# Mutating a minibinder against a DUF3221 domain-containing protein

The target was a DUF3221 domain-containing protein from Jeotgalibaca porci.

Target sequence: MKKRLFILTLGVFFLTACANTTNDTSSEIAEGNILYTGTVAELNEESILMEGLEPVDADVAVIEEVVLLTAPLAELEVGDTLEVILVENAPMTRSLPPQIPGNSIVEVRIPSN

Starting binder sequence: SSDYYDVVIKFKDYERNGIIKHYVVVEIKDKYSDDFLDLVFLFEDGKYEFSYAIDGDDDNPYYLTDLPPVTLSSLDEIKEYVRNLQ

Co-folded model of the target and the binder:
Amino acid sequence: MKKRLFILTLGVFFLTACANTTNDTSSEIAEGNILYTGTVAELNEESILMEGLEPVDADVAVIEEVVLLTAPLAELEVGDTLEVILVENAPMTRSLPPQIPGNSIVEVRIPSN
Amino acid sequence: SSDYYDVVIKFKDYERNGIIKHYVVVEIKDKYSDDFLDLVFLFEDGKYEFSYAIDGDDDNPYYLTDLPPVTLSSLDEIKEYVRNLQ
Repeated sequence: MKKRLFILTLGVFFLTACANTTNDTSSEIAEGNILYTGTVAELNEESILMEGLEPVDADVAVIEEVVLLTAPLAELEVGDTLEVILVENAPMTRSLPPQIPGNSIVEVRIPSN
Repeated sequence: SSDYYDVVIKFKDYERNGIIKHYVVVEIKDKYSDDFLDLVFLFEDGKYEFSYAIDGDDDNPYYLTDLPPVTLSSLDEIKEYVRNLQ
């Protein structure tokens, strides 16, 4: 049984979308979060535009420009590097750049350098 | 396109601070429902770099589909990539 993520979601062919995932009944879902890093391009009262989100230690693509719908940390400046932890399969708007709602952002933090 | 899906390739430019990025958006839509999948590629230096996918329909939230990175060299390769996702 192969998972074809989204085509199967569209086509409903062989994917375990039907399943509570074959992902074993274990509690492994707690490890679905993905850590990214990126550079701040713009800061607004309730959002942060990132120049991109590069995954750290995950086999997922780089998300080009994306808006995080969360208020910036007080000390944040354009050009700063951020670490961003997202839930897997985070919601997004269908726009360019896309926007990710704050409730899908597990954490935003400034790296220790 | 196929008997079950329509595939449309759109070219979109995004400009910020005088820098223009060229995106290619592949919209895959089920012929018989409101389900869709968008695949977004950045075209840079003669190559198409996959960036993200959005899975959704008109009645539900849209979701990022966490797919691995891929670099493709032509629109034909994009079409083949789409075919192999099905």

All structures and binding outcomes described here were computed, and none was measured in an assay.

## Round 1: K12I+I54D+Y63V

In brief, the prediction for K12I+I54D+Y63V was much worse binding than the starting design, which remained the parent sequence. Binder I54 had rested on target M92 and binder Y63 on target P91, while binder K12 grazed target L96. The variant could not be placed reliably on the target. A charge beside the nonpolar methionine was a plausible cause, but the three mutations were not tested separately.

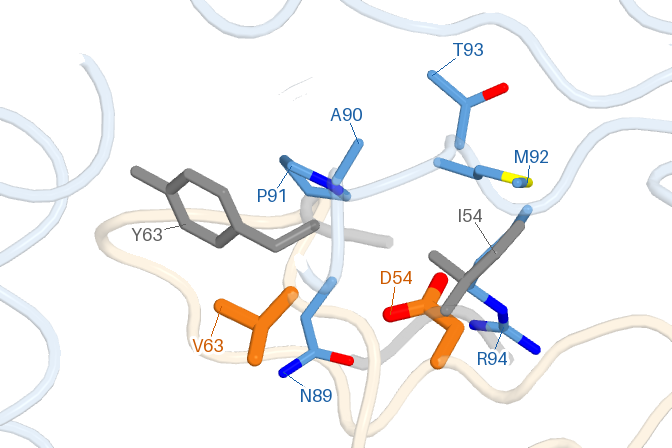
I54D and Y63V near target P91 and M92, with old side chains in gray, new ones in orange and target residues in blue. Each close-up shows one of several predicted models, with close polar atoms joined by dashes; the text goes by what most predictions agree on, which may be fewer bonds.

## Round 2: L42F+L85F

The predicted affinity of L42F+L85F showed a steep decline from the parent sequence. Binder L42 had lain against target E64, and binder L85, in the helix, had only brushed target R4. No dependable complex emerged. Both mutations kept a hydrophobic side chain, so the bulk or shape of a ring may have been the difficulty.

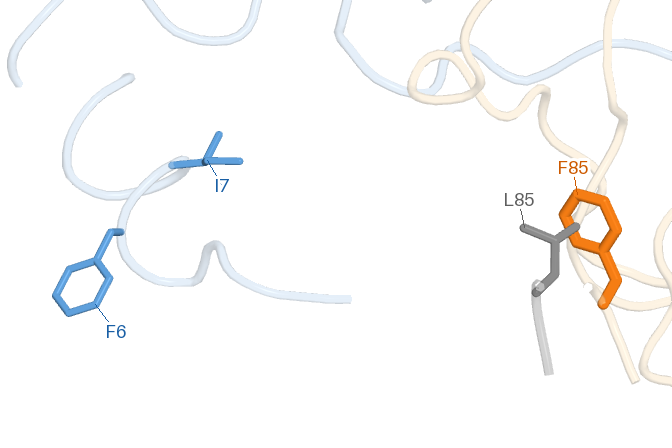
L85F beside target F6 and I7.

## Round 3: K12E

According to the prediction, the K12E variant bound the target worse than the parent sequence. The new glutamate in strand 1 settled against target L96, but the binder shifted. Despite gains at target M92 and N89, binder K21, Y23 and L42 lost packing against target E64 or E65. The charge reversal may have been unwelcome near this acidic surface.

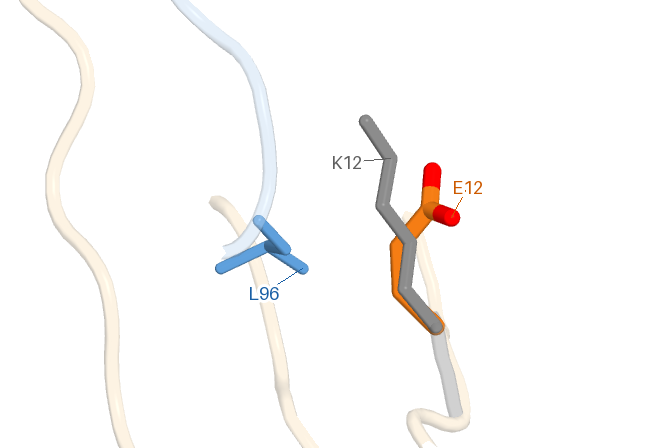
K12E and target L96, with the old binder superimposed on the new pose.

## Round 4: F50L+Y63L

The modelled grip of the F50L+Y63L variant on the target tightened, and it became the parent sequence. In binder strand 5, Y63 had leaned on target P91, whereas L63 nestled against target I63 and M92 and made a backbone hydrogen bond with target A90. In strand 4, F50L reduced packing on target A61 to a light touch.

The binder also moved: its P61 replaced its Y62 as the backbone partner of target M92, and its D58 formed a salt bridge with target R94. A better hydrophobic fit for binder L63 could explain the gain, although neither mutation was tested alone.

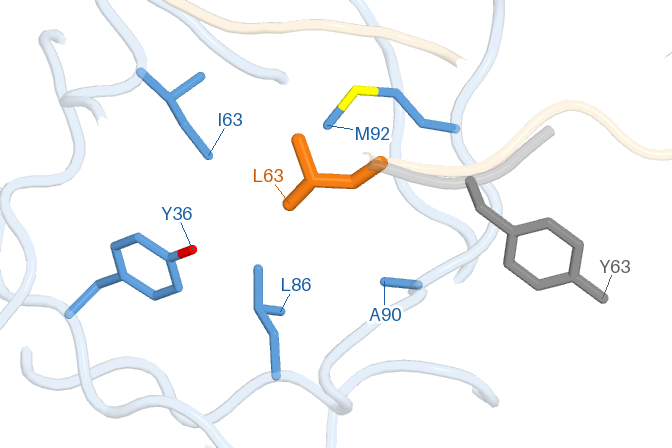
Y63L among target I63, A90 and M92, with the old binder superimposed on the new pose.

## Round 5: R16K+L37I+L63N

The R16K+L37I+L63N variant was expected to show far weaker binding than the parent sequence. Binder R16 had formed a salt bridge with target E51, binder L37 had touched target M1, and binder L63 had packed against target I63 and M92. The variant had no credible placement. Putting polar asparagine among nonpolar neighbours was the least conservative change, making it a reasonable but unproven suspect.

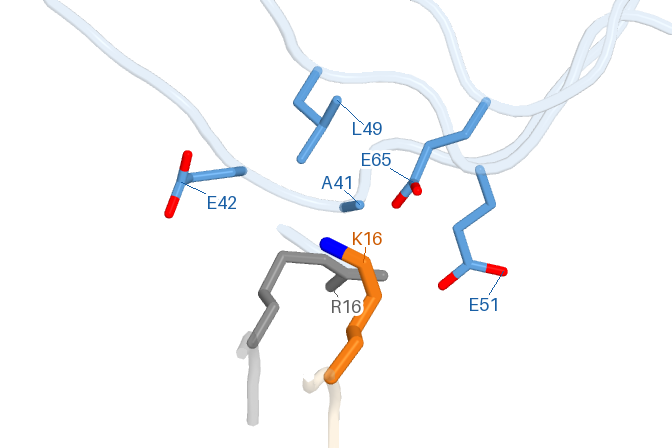
R16K near target L49, E51 and E65.

## Round 6: K21F+T65Y

The computed verdict on K21F+T65Y was simply much worse. Binder K21 in strand 2 had paired with target E64, and binder loop residue T65 had rested on target I34. The new contacts could not be established. Phenylalanine cannot form a salt bridge and tyrosine needs more room than threonine, so either might have contributed.

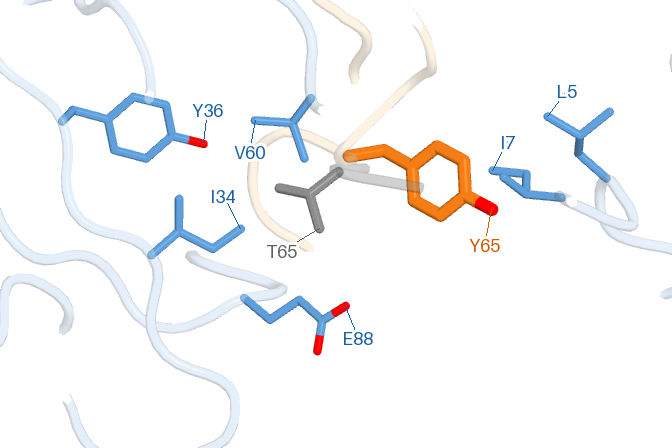
T65Y near target I34 and V60, with the variant superimposed on the earlier design's pose.

## Round 7: K21M+L63V

For K21M+L63V, predicted affinity fell far below that of the parent sequence. No reliable bound arrangement was found. Methionine removed the charge with which binder K21 had engaged target E64, while the shorter valine may have reached target I63 and M92 less well than leucine.

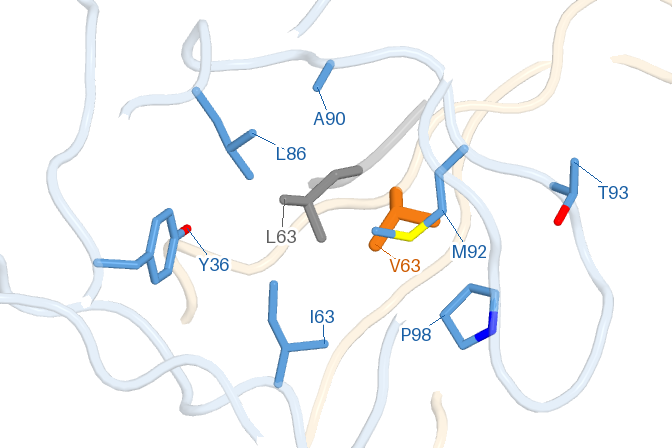
L63V near target I63, A90 and M92, with the variant superimposed on the earlier design's pose.

## Round 8: K12I+D55F

The prediction had the K12I+D55F variant binding much worse than the parent sequence. Binder I12 met target L96 more fully than lysine had, and binder position 55 had no stable contact before or after. The binder shifted, and its S51 lost a hydrogen bond to the backbone of target V62. These changes did not readily explain so large a decline.

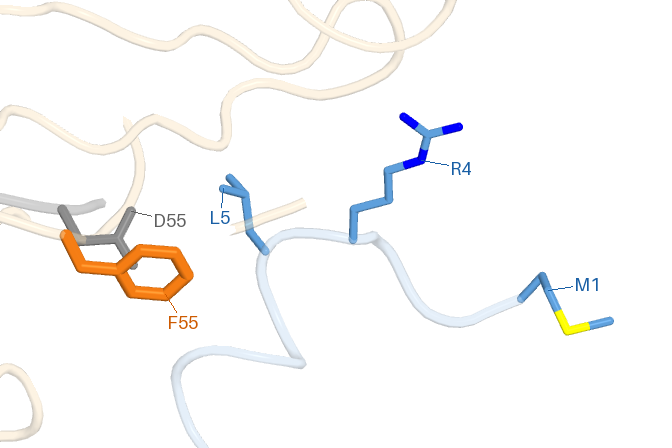
D55F with target M1, R4 and L5.

## Round 9: I54F+Y62Q

The predicted hold of the I54F+Y62Q variant on the target loosened greatly. Binder I54 had fitted against target M92 and R94, and binder Y62 against target N89. The variant's position was too uncertain to interpret. The larger phenylalanine may have crowded this target loop, or glutamine may have been a poor substitute for the aromatic ring.

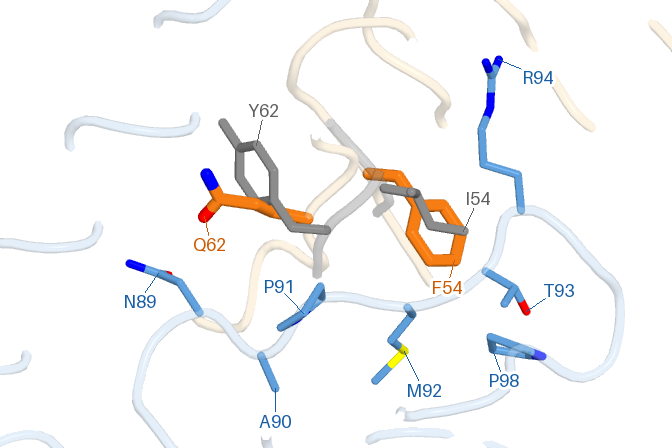
I54F and Y62Q alongside target N89, M92 and R94.

## Round 10: S51Y+P61N

Far weaker binding than the parent sequence was expected of S51Y+P61N. Binder S51 had hydrogen-bonded to the backbone of target V62 and E64, and binder P61 had shared a backbone hydrogen bond with target M92. No trustworthy complex resulted. Tyrosine probably could not put its hydroxyl where serine did, and losing proline may have made strand 5 more flexible.

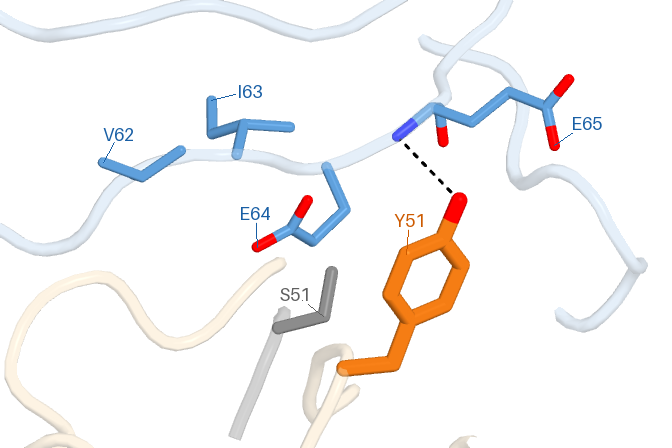
S51Y beside target V62 through E65.

## Round 11: Y14H+S51R+T65Y

Summed up briefly, Y14H+S51R+T65Y was predicted to be far worse. Binder Y14 had covered target E65, L96 and P97, of which histidine kept only the proline. Binder position 65 moved from target I34 to I63.

Binder R51 gained a salt bridge with target E64, but serine's bonds to the target backbone vanished, and in the shifted complex binder K21 lost its own bridge to that glutamate. The new ion pair apparently did not repay the combined losses.

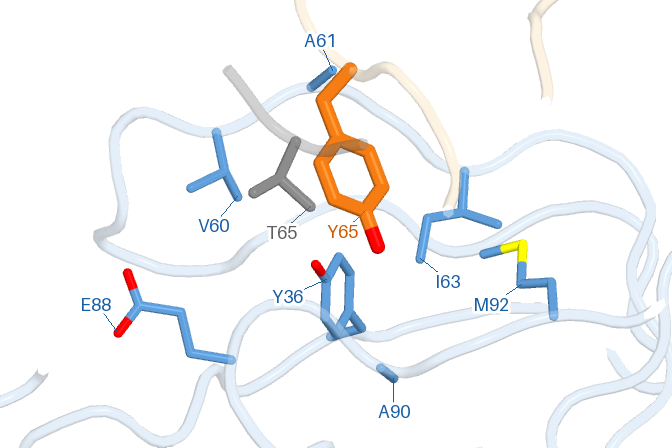
T65Y near target V60, A61 and I63.

## Round 12: Y14K+D55E

The computed affinity of Y14K+D55E marked a decline from the parent sequence. Binder K14 only skimmed target L96, giving up tyrosine's broad contact, and binder E55 came lightly against target L5 and L8. The binder shifted, and its Y52 left target M92. Reduced packing was a likely cause, though it could not be assigned to one mutation.

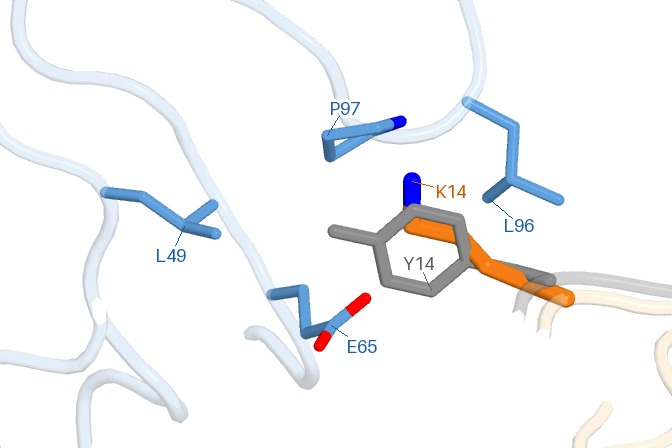
Y14K near target E65, L96 and P97.

## Round 13: I54V

According to the prediction, the I54V variant bound better than the parent sequence, and the mutation was carried forward with F50L+Y63L. Valine, smaller by one carbon, kept the contact with target M92 but not that with target R94. Binder Y52 gained a hydrogen bond to the backbone of target S95, and binder P61 closed against target M92. A compact hydrophobic residue in strand 4 may have let its neighbours seat better on this target loop.

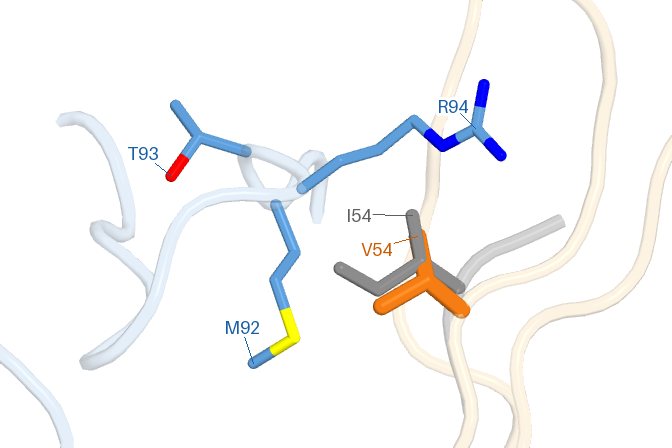
I54V beside target M92, T93 and R94.

## Round 14: D55Q+D58E+L85F

The modelled grip of the D55Q+D58E+L85F variant on the target loosened. Binder D58 had formed a salt bridge with target R94, which glutamate did not maintain despite its identical charge. Binder Q55 and F85 gained only glancing contacts with target F6 and L5, respectively. The lost bridge may have mattered most, suggesting that reach counted as well as charge.

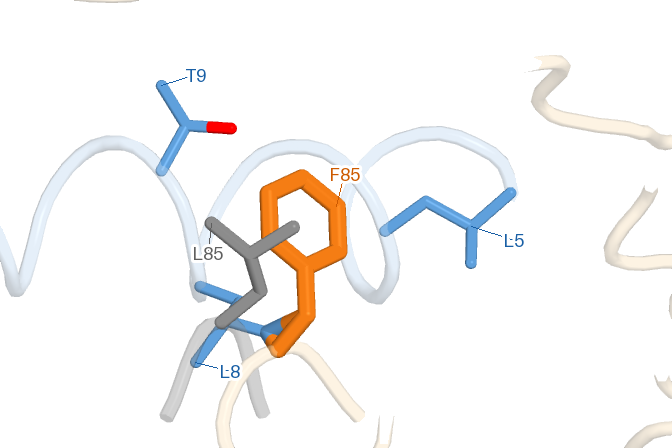
L85F with target L5, L8 and T9.

## Round 15: D38Q+D66K

The D38Q+D66K variant was expected to bind far more weakly than the parent sequence. D66K removed a negative charge near target E88, yet the lysine scarcely reached that residue. D38Q, in strand 3, gave up a salt bridge with target R94. Binder K21 also lost its bridge to target E65, and binder Y52 its contacts with target I63 and S95. Any relief from repulsion was apparently outweighed.

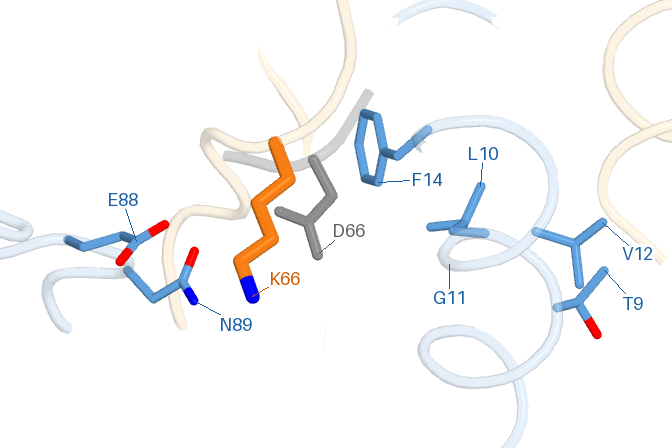
D66K near target E88 and N89.

## Round 16: Y14K+K21R+E49R

In a word, the prediction for Y14K+K21R+E49R was better, and all three mutations entered the parent sequence. Binder R21 kept lysine's salt bridges with target E64 and E65 and added one with target E51. Binder position 49, previously without a stable contact, now paired with target E64 and hydrogen-bonded to the backbone of target V62. Binder K14 gave up packing on target E65 and P97 but stayed against target L96 and bonded to its backbone.

Added positive charge probably suited the acidic patch, as did arginine's ability to engage several partners. Y14K had also accompanied a decline in round 12, so its own contribution remained uncertain.

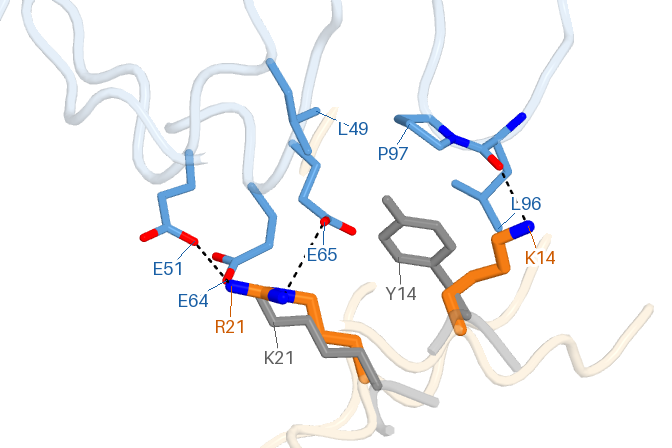
K21R and Y14K near target E51, E64, E65 and L96.

## Round 17: K14Y+R16M

Predicted affinity for K14Y+R16M declined from that of the parent sequence. The restored tyrosine again covered target E65, L96 and P97 but lacked lysine's hydrogen bond. Binder M16 still lay against target L49 but could not replace arginine's salt bridges with target E51 and E65, and binder R21 also parted from target E51. Packing seemed an inadequate substitute for these polar interactions.

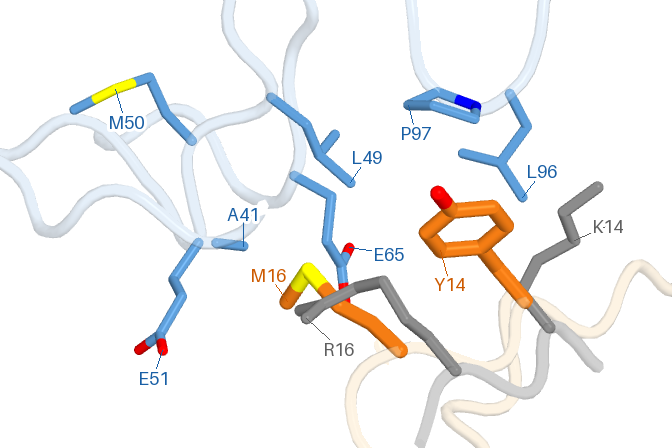
R16M and K14Y near target L49, E51, E65 and L96.

## Round 18: V54E+T65W+L85M

By the prediction, the V54E+T65W+L85M variant bound far worse than the parent sequence. Binder V54 had rested on target M92 and binder T65 on target I34 and V60, while binder L85 grazed target I7. No convincing complex was obtained. As in round 1, an acid beside target M92 was suspect, but so was the bulky tryptophan.

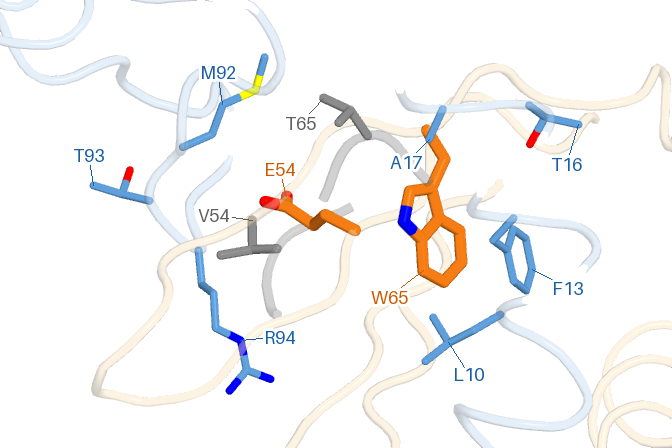
T65W and V54E with target L10, F13, M92 and R94.

## Round 19: Y5F+F36W+D57L

The computed grip of the Y5F+F36W+D57L variant on the target loosened sharply. D57L removed a binder loop's salt bridge with target K2. Binder W36 lay on target R94 as phenylalanine had, and Y5F exchanged a faint contact with target R4 for packing on target K3 and L5. The binder shifted, gaining contacts with target N89 but breaking the bridge from its R21 to target E64. The lost ion pairs may have outweighed the new packing.

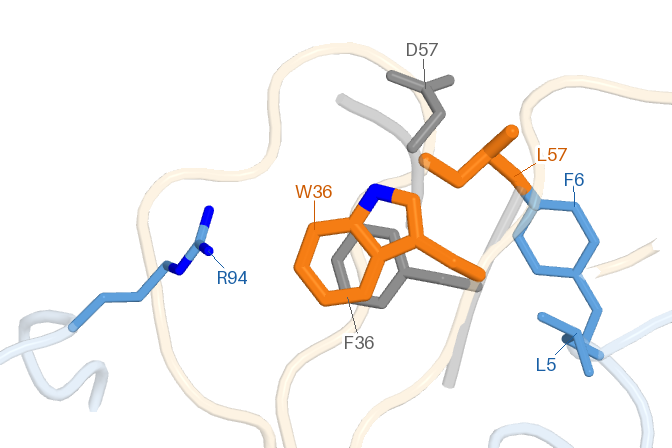
F36W and D57L with target L5, F6 and R94, the old binder superimposed on the new pose.

## Y14K+K21R+E49R+F50L+I54V+Y63L

The best design was the parent sequence established in round 16, which also carried the mutations of rounds 4 and 13. It was predicted to bind far better than the starting design, and its interface was modelled with confidence.

Final binder sequence: SSDYYDVVIKFKDKERNGIIRHYVVVEIKDKYSDDFLDLVFLFEDGKYRLSYAVDGDDDNPYLLTDLPPVTLSSLDEIKEYVRNLQ

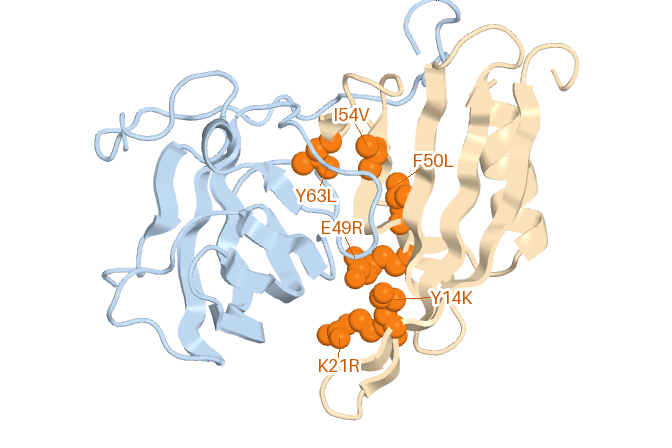
The whole final complex, with the target in pale blue, the binder in pale orange and side chains that differ from the start as orange spheres.

The predictions favored positive side chains facing target E51, E64 and E65, supplied by binder R16, R21 and R49. Nearby, binder Y23 hydrogen-bonded to target E65, while binder K14 and the small, polar S51 bonded to the target backbone. Acidic residues were favored opposite basic ones, with binder D38 and D58 at target R94 and binder D57 at target K2.

Around target I63 and M92, the predictions favored hydrophobic side chains of suitable size: leucine at binder position 63 and valine at 54, the only gain traced to a single mutation. Binder Y52 supplied broad aromatic packing, and binder P61 and L63 paired with the backbone of the target loop.

The changes to avoid were acids or a large ring at binder position 54, bulky residues at 51 and 65, shorter or polar replacements for leucine at 63, and loss of charge at 16, 21, 38 or 57. Those cautions came from combined mutations and were therefore tentative. Only charge reversal at binder K12 was predicted to weaken binding when tested alone.